Student: The target is a DUF3168 domain-containing protein from Sinorhizobium.

Target sequence: MEEAITALLSGVAGGRRFWTRAPQKQADGSAMPRPYVVLFRIDGVPSYHYRGRDLISSRIQANCYSDTFTSAKQTARALIAAVEGHSAGIIQGIFIEDAGRDVTASDPGEVTPLFAIAVEFTVIHSA

Starting minibinder sequence: GHENLVLALFRFYRVRGPEAARAALRDVFNDPDMSERERERILRVVNRRYPHEEEFRRLAREELEAARQ

The predicted pose of the binder on its target:
Amino acid sequence: MEEAITALLSGVAGGRRFWTRAPQKQADGSAMPRPYVVLFRIDGVPSYHYRGRDLISSRIQANCYSDTFTSAKQTARALIAAVEGHSAGIIQGIFIEDAGRDVTASDPGEVTPLFAIAVEFTVIHSA
Amino acid sequence: GHENLVLALFRFYRVRGPEAARAALRDVFNDPDMSERERERILRVVNRRYPHEEEFRRLAREELEAARQ
Repeated sequence: MEEAITALLSGVAGGRRFWTRAPQKQADGSAMPRPYVVLFRIDGVPSYHYRGRDLISSRIQANCYSDTFTSAKQTARALIAAVEGHSAGIIQGIFIEDAGRDVTASDPGEVTPLFAIAVEFTVIHSA
Repeated sequence: GHENLVLALFRFYRVRGPEAARAALRDVFNDPDMSERERERILRVVNRRYPHEEEFRRLAREELEAARQ
């Protein structure tokens, strides 16, 4: 499932999307450009309600980080546009649960101020 | 809520100084999705969380007033 979401987001934030944690620096040692997205899988619950198939309802939080509030909000909107209503392959559907809320821009040890907008969505998918 | 946004704005003020904070406040108060009620709520949070930060509170009030007209 994660790989399919990563592919859907390839055009978001210049392709800077990371699961769990973003690198502080790029491979060449330079600082991570903004915007970027960090995704968390918060929950995954098996369901047998649909045609006897094993479907999973996974809840994802995507934190959209940037140096400006406007850029963070634009990134969140682009993310929603990329995933909302998607149905292909193992993904049966994607539903937006929270279209954006301001959150603490805190990776542990972050010293550079950032704006962070969190989007939450549910992915219904096969195992 | 707006508590996390106000914290981010105050971090900009502390780390990058008053002109960076002014620009950030301007972006927030002029966001197309930002209602007048939300602007007032943000200012109330600024005043509640940072009652002794006279310059930061002034910047927030000034940019809110500028955004109204």

Every structure here, and every gain, loss or tie in binding, is a computational estimate rather than a measurement.

Which word fits the predicted binding of the binder's Ala8Ser variant: stronger or weaker?

Tutor: Stronger. The starting design has no reliably modelled position on the target. With serine at this spot in helix 1, the binder hydrogen-bonds to the backbone of target Leu114 and rests against target Phe115. The added hydroxyl probably supplies an anchor while taking little extra room. This candidate becomes the current lead.

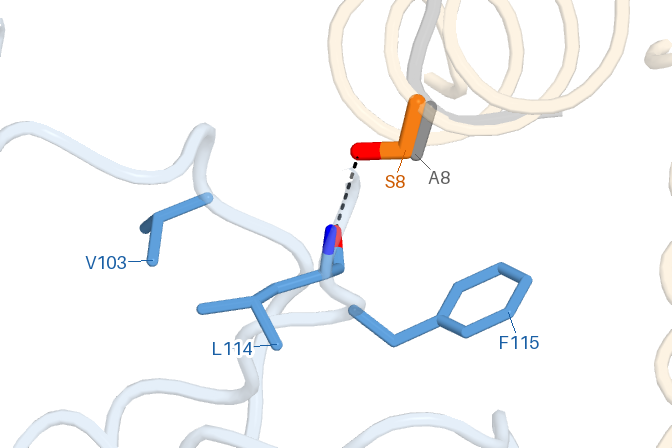
Ala8Ser is shown with the old side chain in gray, the new one in orange, and target Val103, Leu114 and Phe115 in blue. Each close-up shows one of several predicted models, with close polar atoms joined by dashes; some don't hold up in repeat predictions, and the text doesn't count them.

Student: Is the Arg11Met variant predicted to hold onto the target as well as the current lead?

Tutor: Yes, about as well. Binder Arg11, in helix 1, only grazes target Ala105 and Pro113, and methionine only grazes Pro113. Such marginal contact may explain why removing the positive charge matters little. The current lead keeps arginine.

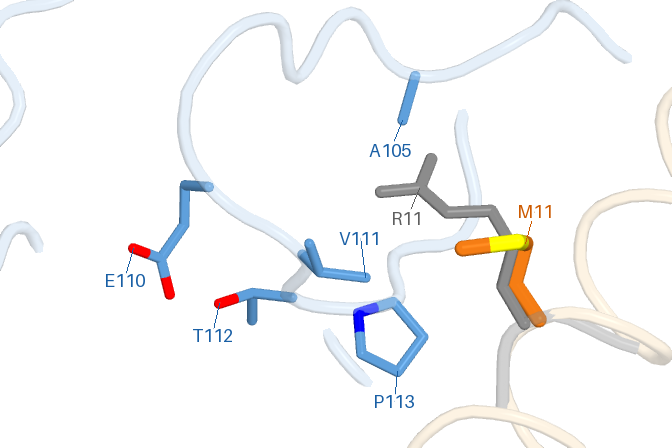
Arg11Met is shown near target Ala105, Glu110 and Pro113.

Student: Does the modelled Ser8Tyr variant hold on more tightly?

Tutor: Seemingly not; its predicted grip loosens greatly. Serine's hydrogen bond to the target's Leu114 backbone gives way to a complex too uncertain to interpret. Tyrosine also has a hydroxyl, but at the end of a large ring, presumably too far out to do the same job. Serine stays.

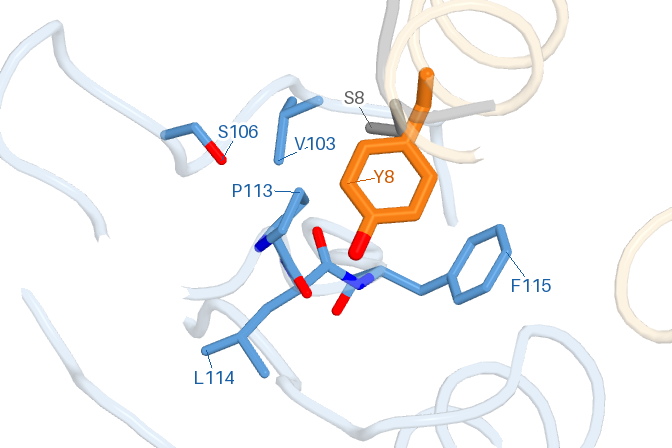
Ser8Tyr is shown with target Pro113, Leu114 and Phe115.

Student: Sort Ala24Phe into one of three predicted bins: stronger binder, weaker binder, or no change.

Tutor: Weaker binder, by a wide computed margin. Binder Ala24, in helix 2, sets its methyl group against target Phe115. With phenylalanine there is no dependable bound arrangement, suggesting that the space cannot take a ring. The replacement is left out.

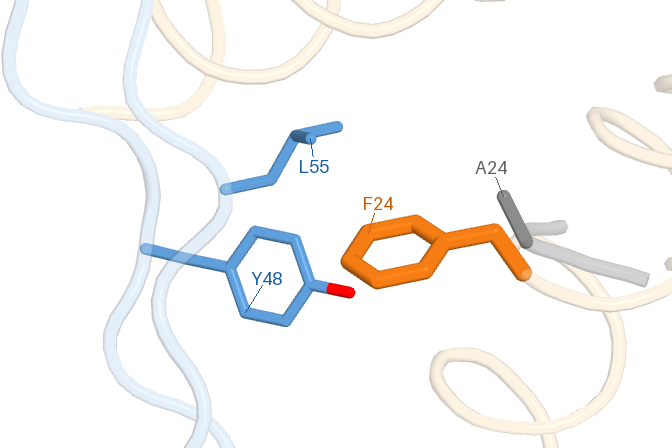
Ala24Phe is shown with target Tyr48 and Leu55, the old binder overlaid on the new pose.

Student: Suppose I drop Ala24Tyr from the panel. Would I miss a better predicted binder?

Tutor: No, drop it; predicted binding declines sharply. The alanine that touches target Phe115 again becomes an aromatic residue, and the binder's placement again becomes uncertain. The ring fares badly with or without a hydroxyl, so bulk is the likely problem.

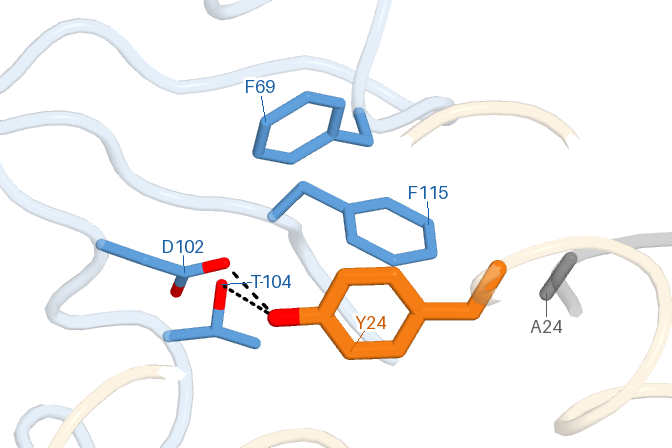
Ala24Tyr is shown with target Phe69, Asp102, Thr104 and Phe115.

Student: Would one expect the Ser8Trp variant to bind less well than the current lead?

Tutor: Yes, its predicted binding is far weaker. Binder Ser8 lies close against target Leu114 and Phe115, where tryptophan's double ring probably has no room. That is an inference, since this candidate gives no trustworthy contacts to inspect. It is set aside.

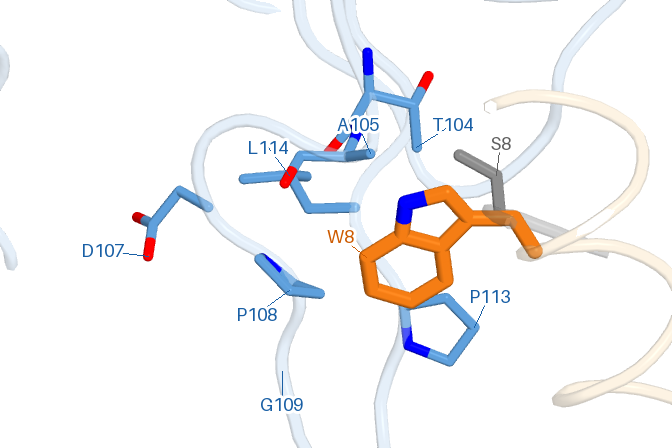
Ser8Trp is shown with target Thr104, Ala105, Pro113 and Leu114.

Student: Pick the word for the Val28Ala variant's computed binding: stronger or weaker?

Tutor: Weaker, and by a lot. Binder Val28, in helix 2, nestles against target Phe69 and Phe115, whereas the alanine variant finds no convincing fit. Removing two methyl groups probably leaves too little nonpolar surface to meet those rings, so valine is kept.

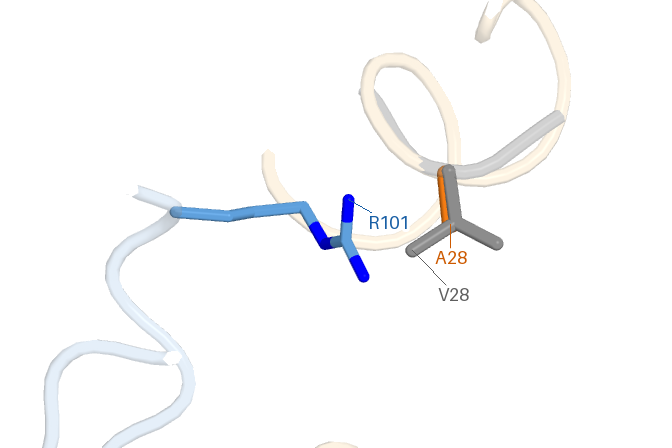
Val28Ala is shown with target Arg101, the old binder overlaid on the new pose.

Student: In the predictions, does the Asp31His variant still hold on as well as before?

Tutor: Yes, and far better. Binder Asp31, in a loop, touches target Phe69 and Lys73 and forms a salt bridge with the lysine. Histidine gives up that bridge, keeps both neighbours and also reaches target Thr70. Elsewhere, binder Asn4 stops packing against target Thr104. A ring's broader surface may suit this target helix better than a negative charge does. Asp31His joins Ala8Ser in the current lead.

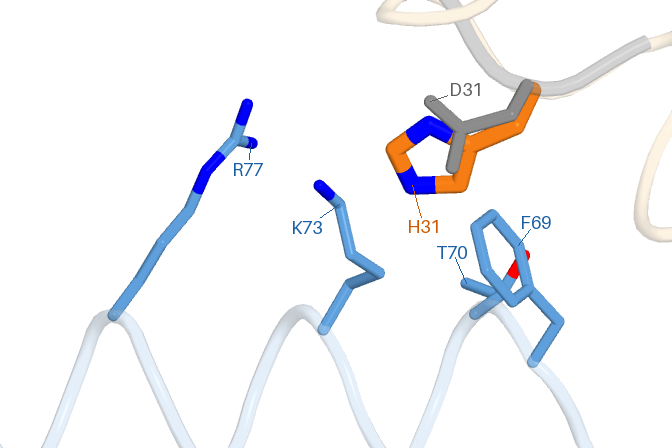
Asp31His is shown with target Phe69, Thr70, Lys73 and Arg77.

Student: Is the Ser8Glu variant modelled to grip the target more tightly?

Tutor: Seemingly not; its computed grip is much looser, and no reliable complex emerges. Glutamate is longer than serine and normally cannot donate a hydrogen bond from its side chain. Its charge may also be costly to bury beside target Leu114 and Phe115. The current lead is unchanged.

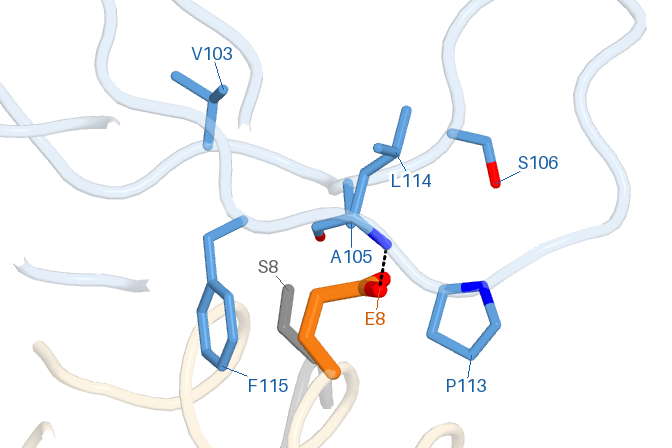
Ser8Glu is shown with target Val103, Pro113, Leu114 and Phe115.

Student: Which predicted bin does Leu9Phe belong in: stronger binder, weaker binder, or no change?

Tutor: It is predicted to be a much weaker binder. Binder Leu9, in helix 1, leans on target Phe115, and the phenylalanine variant cannot be placed with confidence. Both side chains are hydrophobic, so size or shape is the likely difficulty. Leucine stays.

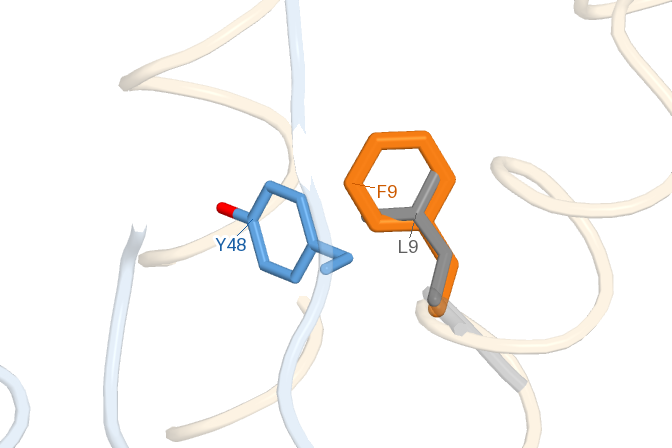
Leu9Phe is shown with target Tyr48, the old binder overlaid on the new pose.

Student: Would dropping Asn4Leu from the panel mean missing a better predicted binder?

Tutor: No, drop it; predicted binding declines. Binder Asn4, in helix 1, hydrogen-bonds to target Thr104 and the backbone of target Asp102, while touching Asp102 and Val103. Leucine retains only the Val103 contact. It is similar in size but nonpolar, so the missing hydrogen bonds are the likely cost. Asparagine stays.

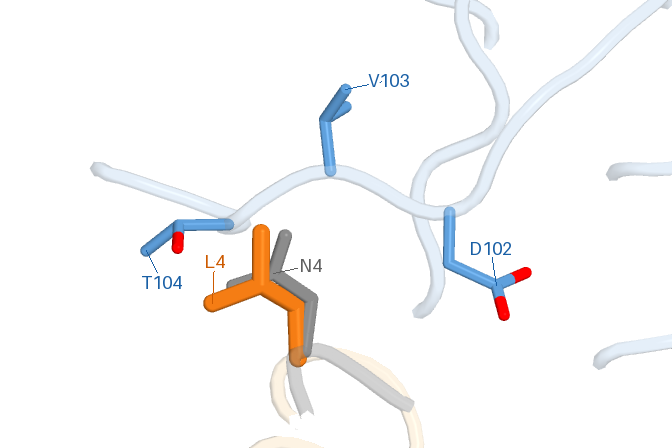
Asn4Leu is shown with target Asp102, Val103 and Thr104.

Student: Is the Asn4Arg variant expected to bind less well than the current lead?

Tutor: Yes, its computed binding is much weaker. Arginine still touches target Asp102 and Val103, but makes neither of asparagine's hydrogen bonds and no salt bridge with Asp102. Together with the leucine result, this suggests that this target loop favors a short, well-placed polar group. Asparagine is retained.

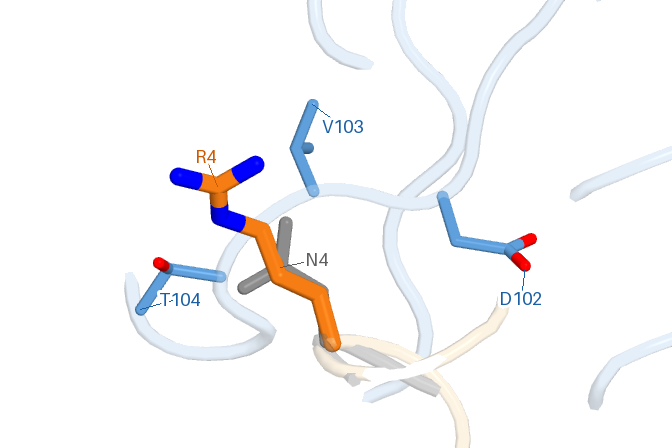
Asn4Arg is shown with target Asp102, Val103 and Thr104.

Student: Stronger or weaker: which describes predicted binding with Ser8Met?

Tutor: Weaker. Methionine lies against target Thr104, Pro113 and Leu114, but lacks serine's backbone hydrogen bond and its contact with target Phe115. A flexible, uncharged chain may be easier to accommodate than a ring or glutamate, yet the current lead keeps serine.

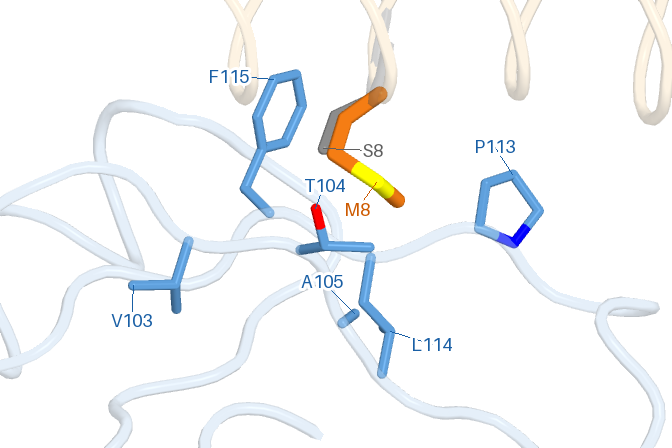
Ser8Met is shown with target Thr104, Pro113, Leu114 and Phe115.

Student: Is the Phe12Val variant expected to hold on as well as before?

Tutor: Yes, and even better. Binder Phe12, in helix 1, meets target Pro113, Leu114 and Phe115; valine keeps Pro113 and Phe115. Binder His2 and the backbone of binder Leu5 gain hydrogen bonds to target Asp102. Binder Asn4 trades its Asp102 contacts for packing against target Thr104, and binder Ala24 parts from target Phe115. The smaller side chain may let the helix settle differently. Phe12Val enters the current lead.

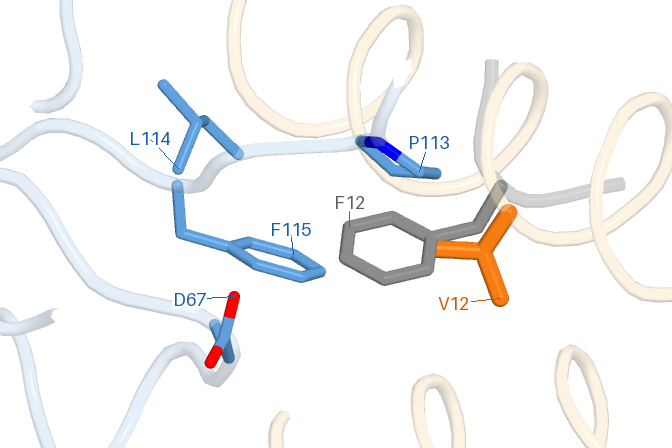
Phe12Val is shown with target Asp67, Pro113, Leu114 and Phe115.

Student: With binder Val12 in place, does Ser8Met give a tighter modelled hold?

Tutor: Seemingly not; the predicted grip loosens. Methionine now touches target Phe115 as well as Pro113 and Leu114, which points to the missing backbone hydrogen bond as a likely cost in both backgrounds. Serine stays.

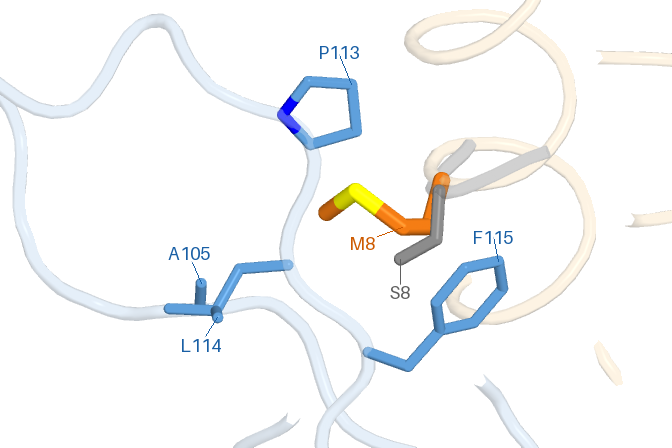
Ser8Met is shown with target Ala105, Pro113, Leu114 and Phe115.

Student: Sort Asp27Trp by its prediction: stronger binder, weaker binder, or no change.

Tutor: It is modelled as a far weaker binder. Binder Asp27, in helix 2, hydrogen-bonds to the backbone of target Phe69 and Thr70 and to the Thr70 side chain. A small carboxylate suits the exposed backbone at the start of a helix. Tryptophan presumably cannot fill that role, and its variant has no credible docked position. Aspartate is kept.

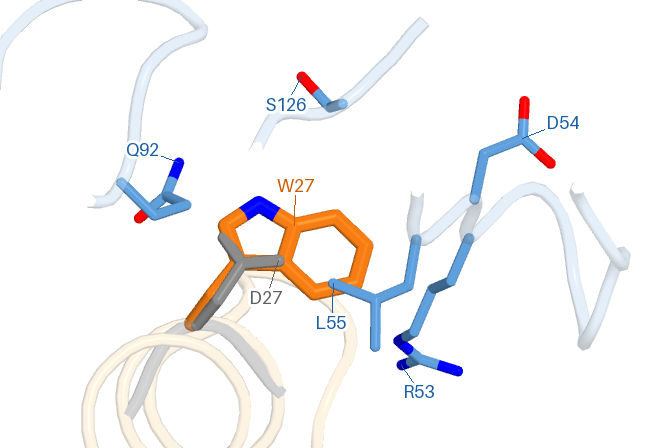
Asp27Trp is shown with target Arg53, Asp54 and Leu55, the old binder overlaid on the new pose.

Student: If I leave His31Phe off the panel, do I miss a better predicted binder?

Tutor: No, it is predicted to bind about the same. Phenylalanine keeps histidine's contacts with target Phe69, Thr70 and Lys73 and adds Arg77. Binder Asn4 regains its contacts with target Asp102, but binder His2 and Leu5 lose their hydrogen bonds to it, and binder Asp33 no longer packs against target Lys73. These shifts may cancel out. The current lead keeps histidine.

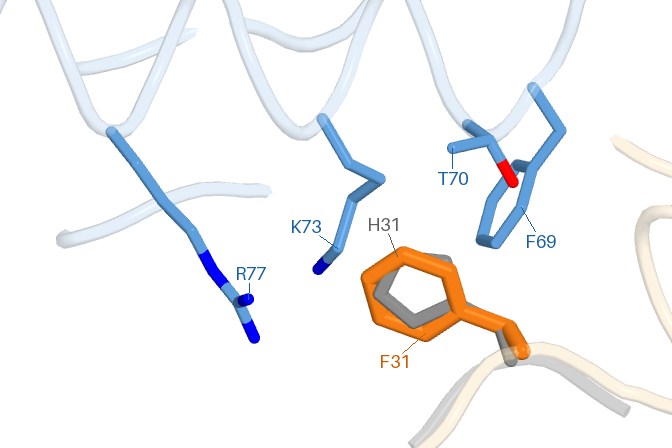
His31Phe is shown with target Phe69, Thr70, Lys73 and Arg77.

Student: Would one expect Leu5Tyr to bind less well than the current lead?

Tutor: Yes, its expected binding is far weaker. Binder Leu5, in helix 1, fits among target Phe69, Asp102 and Phe115. Tyrosine loses the Phe115 contact and the backbone hydrogen bond to Asp102. Binder His2 also loses its bond to that aspartate, although binder Asn4 gains new ones. The larger ring probably disturbs how the helix sits, and leucine stays.

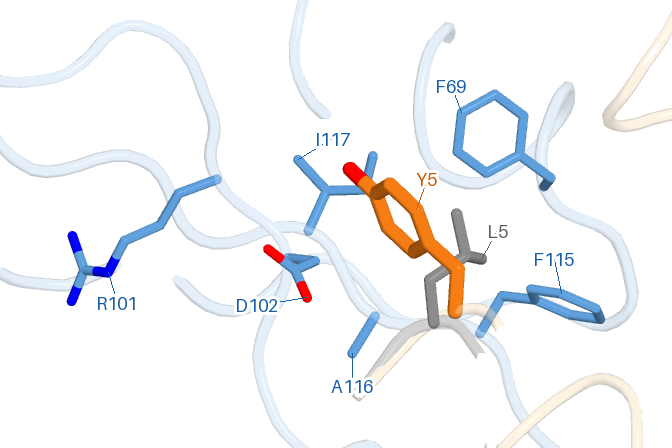
Leu5Tyr is shown with target Phe69, Asp102 and Phe115.

Student: Which candidate ranks best overall?

Tutor: The one carrying Ala8Ser, Phe12Val and Asp31His. It ranks far above the start in predicted binding, and its interface is modelled with confidence.

Final sequence: GHENLVLSLFRVYRVRGPEAARAALRDVFNHPDMSERERERILRVVNRRYPHEEEFRRLAREELEAARQ

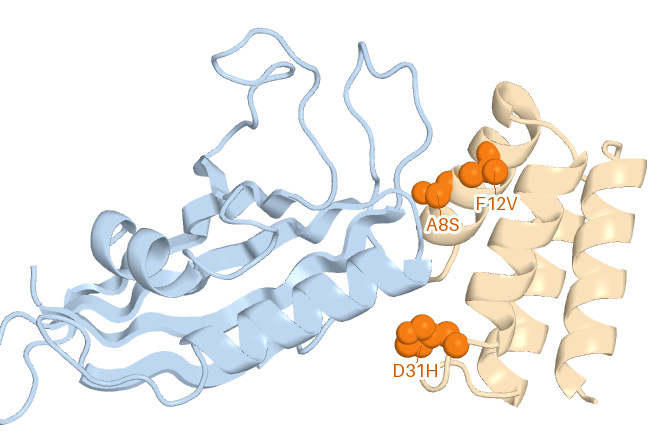
The whole final complex is shown with the target in pale blue, the binder in pale orange and the side chains that differ from the start as orange spheres.

Student: What does this target want from a binder?

Tutor: The predictions favor modestly sized nonpolar side chains around target Phe69, Pro113 and Phe115, supplied by binder Leu5, Leu9, Val12 and Val28. They also favor short polar anchors: binder Ser8 for the target's Leu114 backbone, Asn4 for target Thr104, and Asp27 for target Phe69 and Thr70. A ring, histidine or phenylalanine, suits binder position 31, while binder Asp33 pairs with target Lys73 and Arg77. The predictions disfavor aromatic bulk at binder positions 5, 8, 9, 24 and 27, shrinking Val28 to alanine, and trading the short hydrogen-bonding anchors for longer or nonpolar side chains.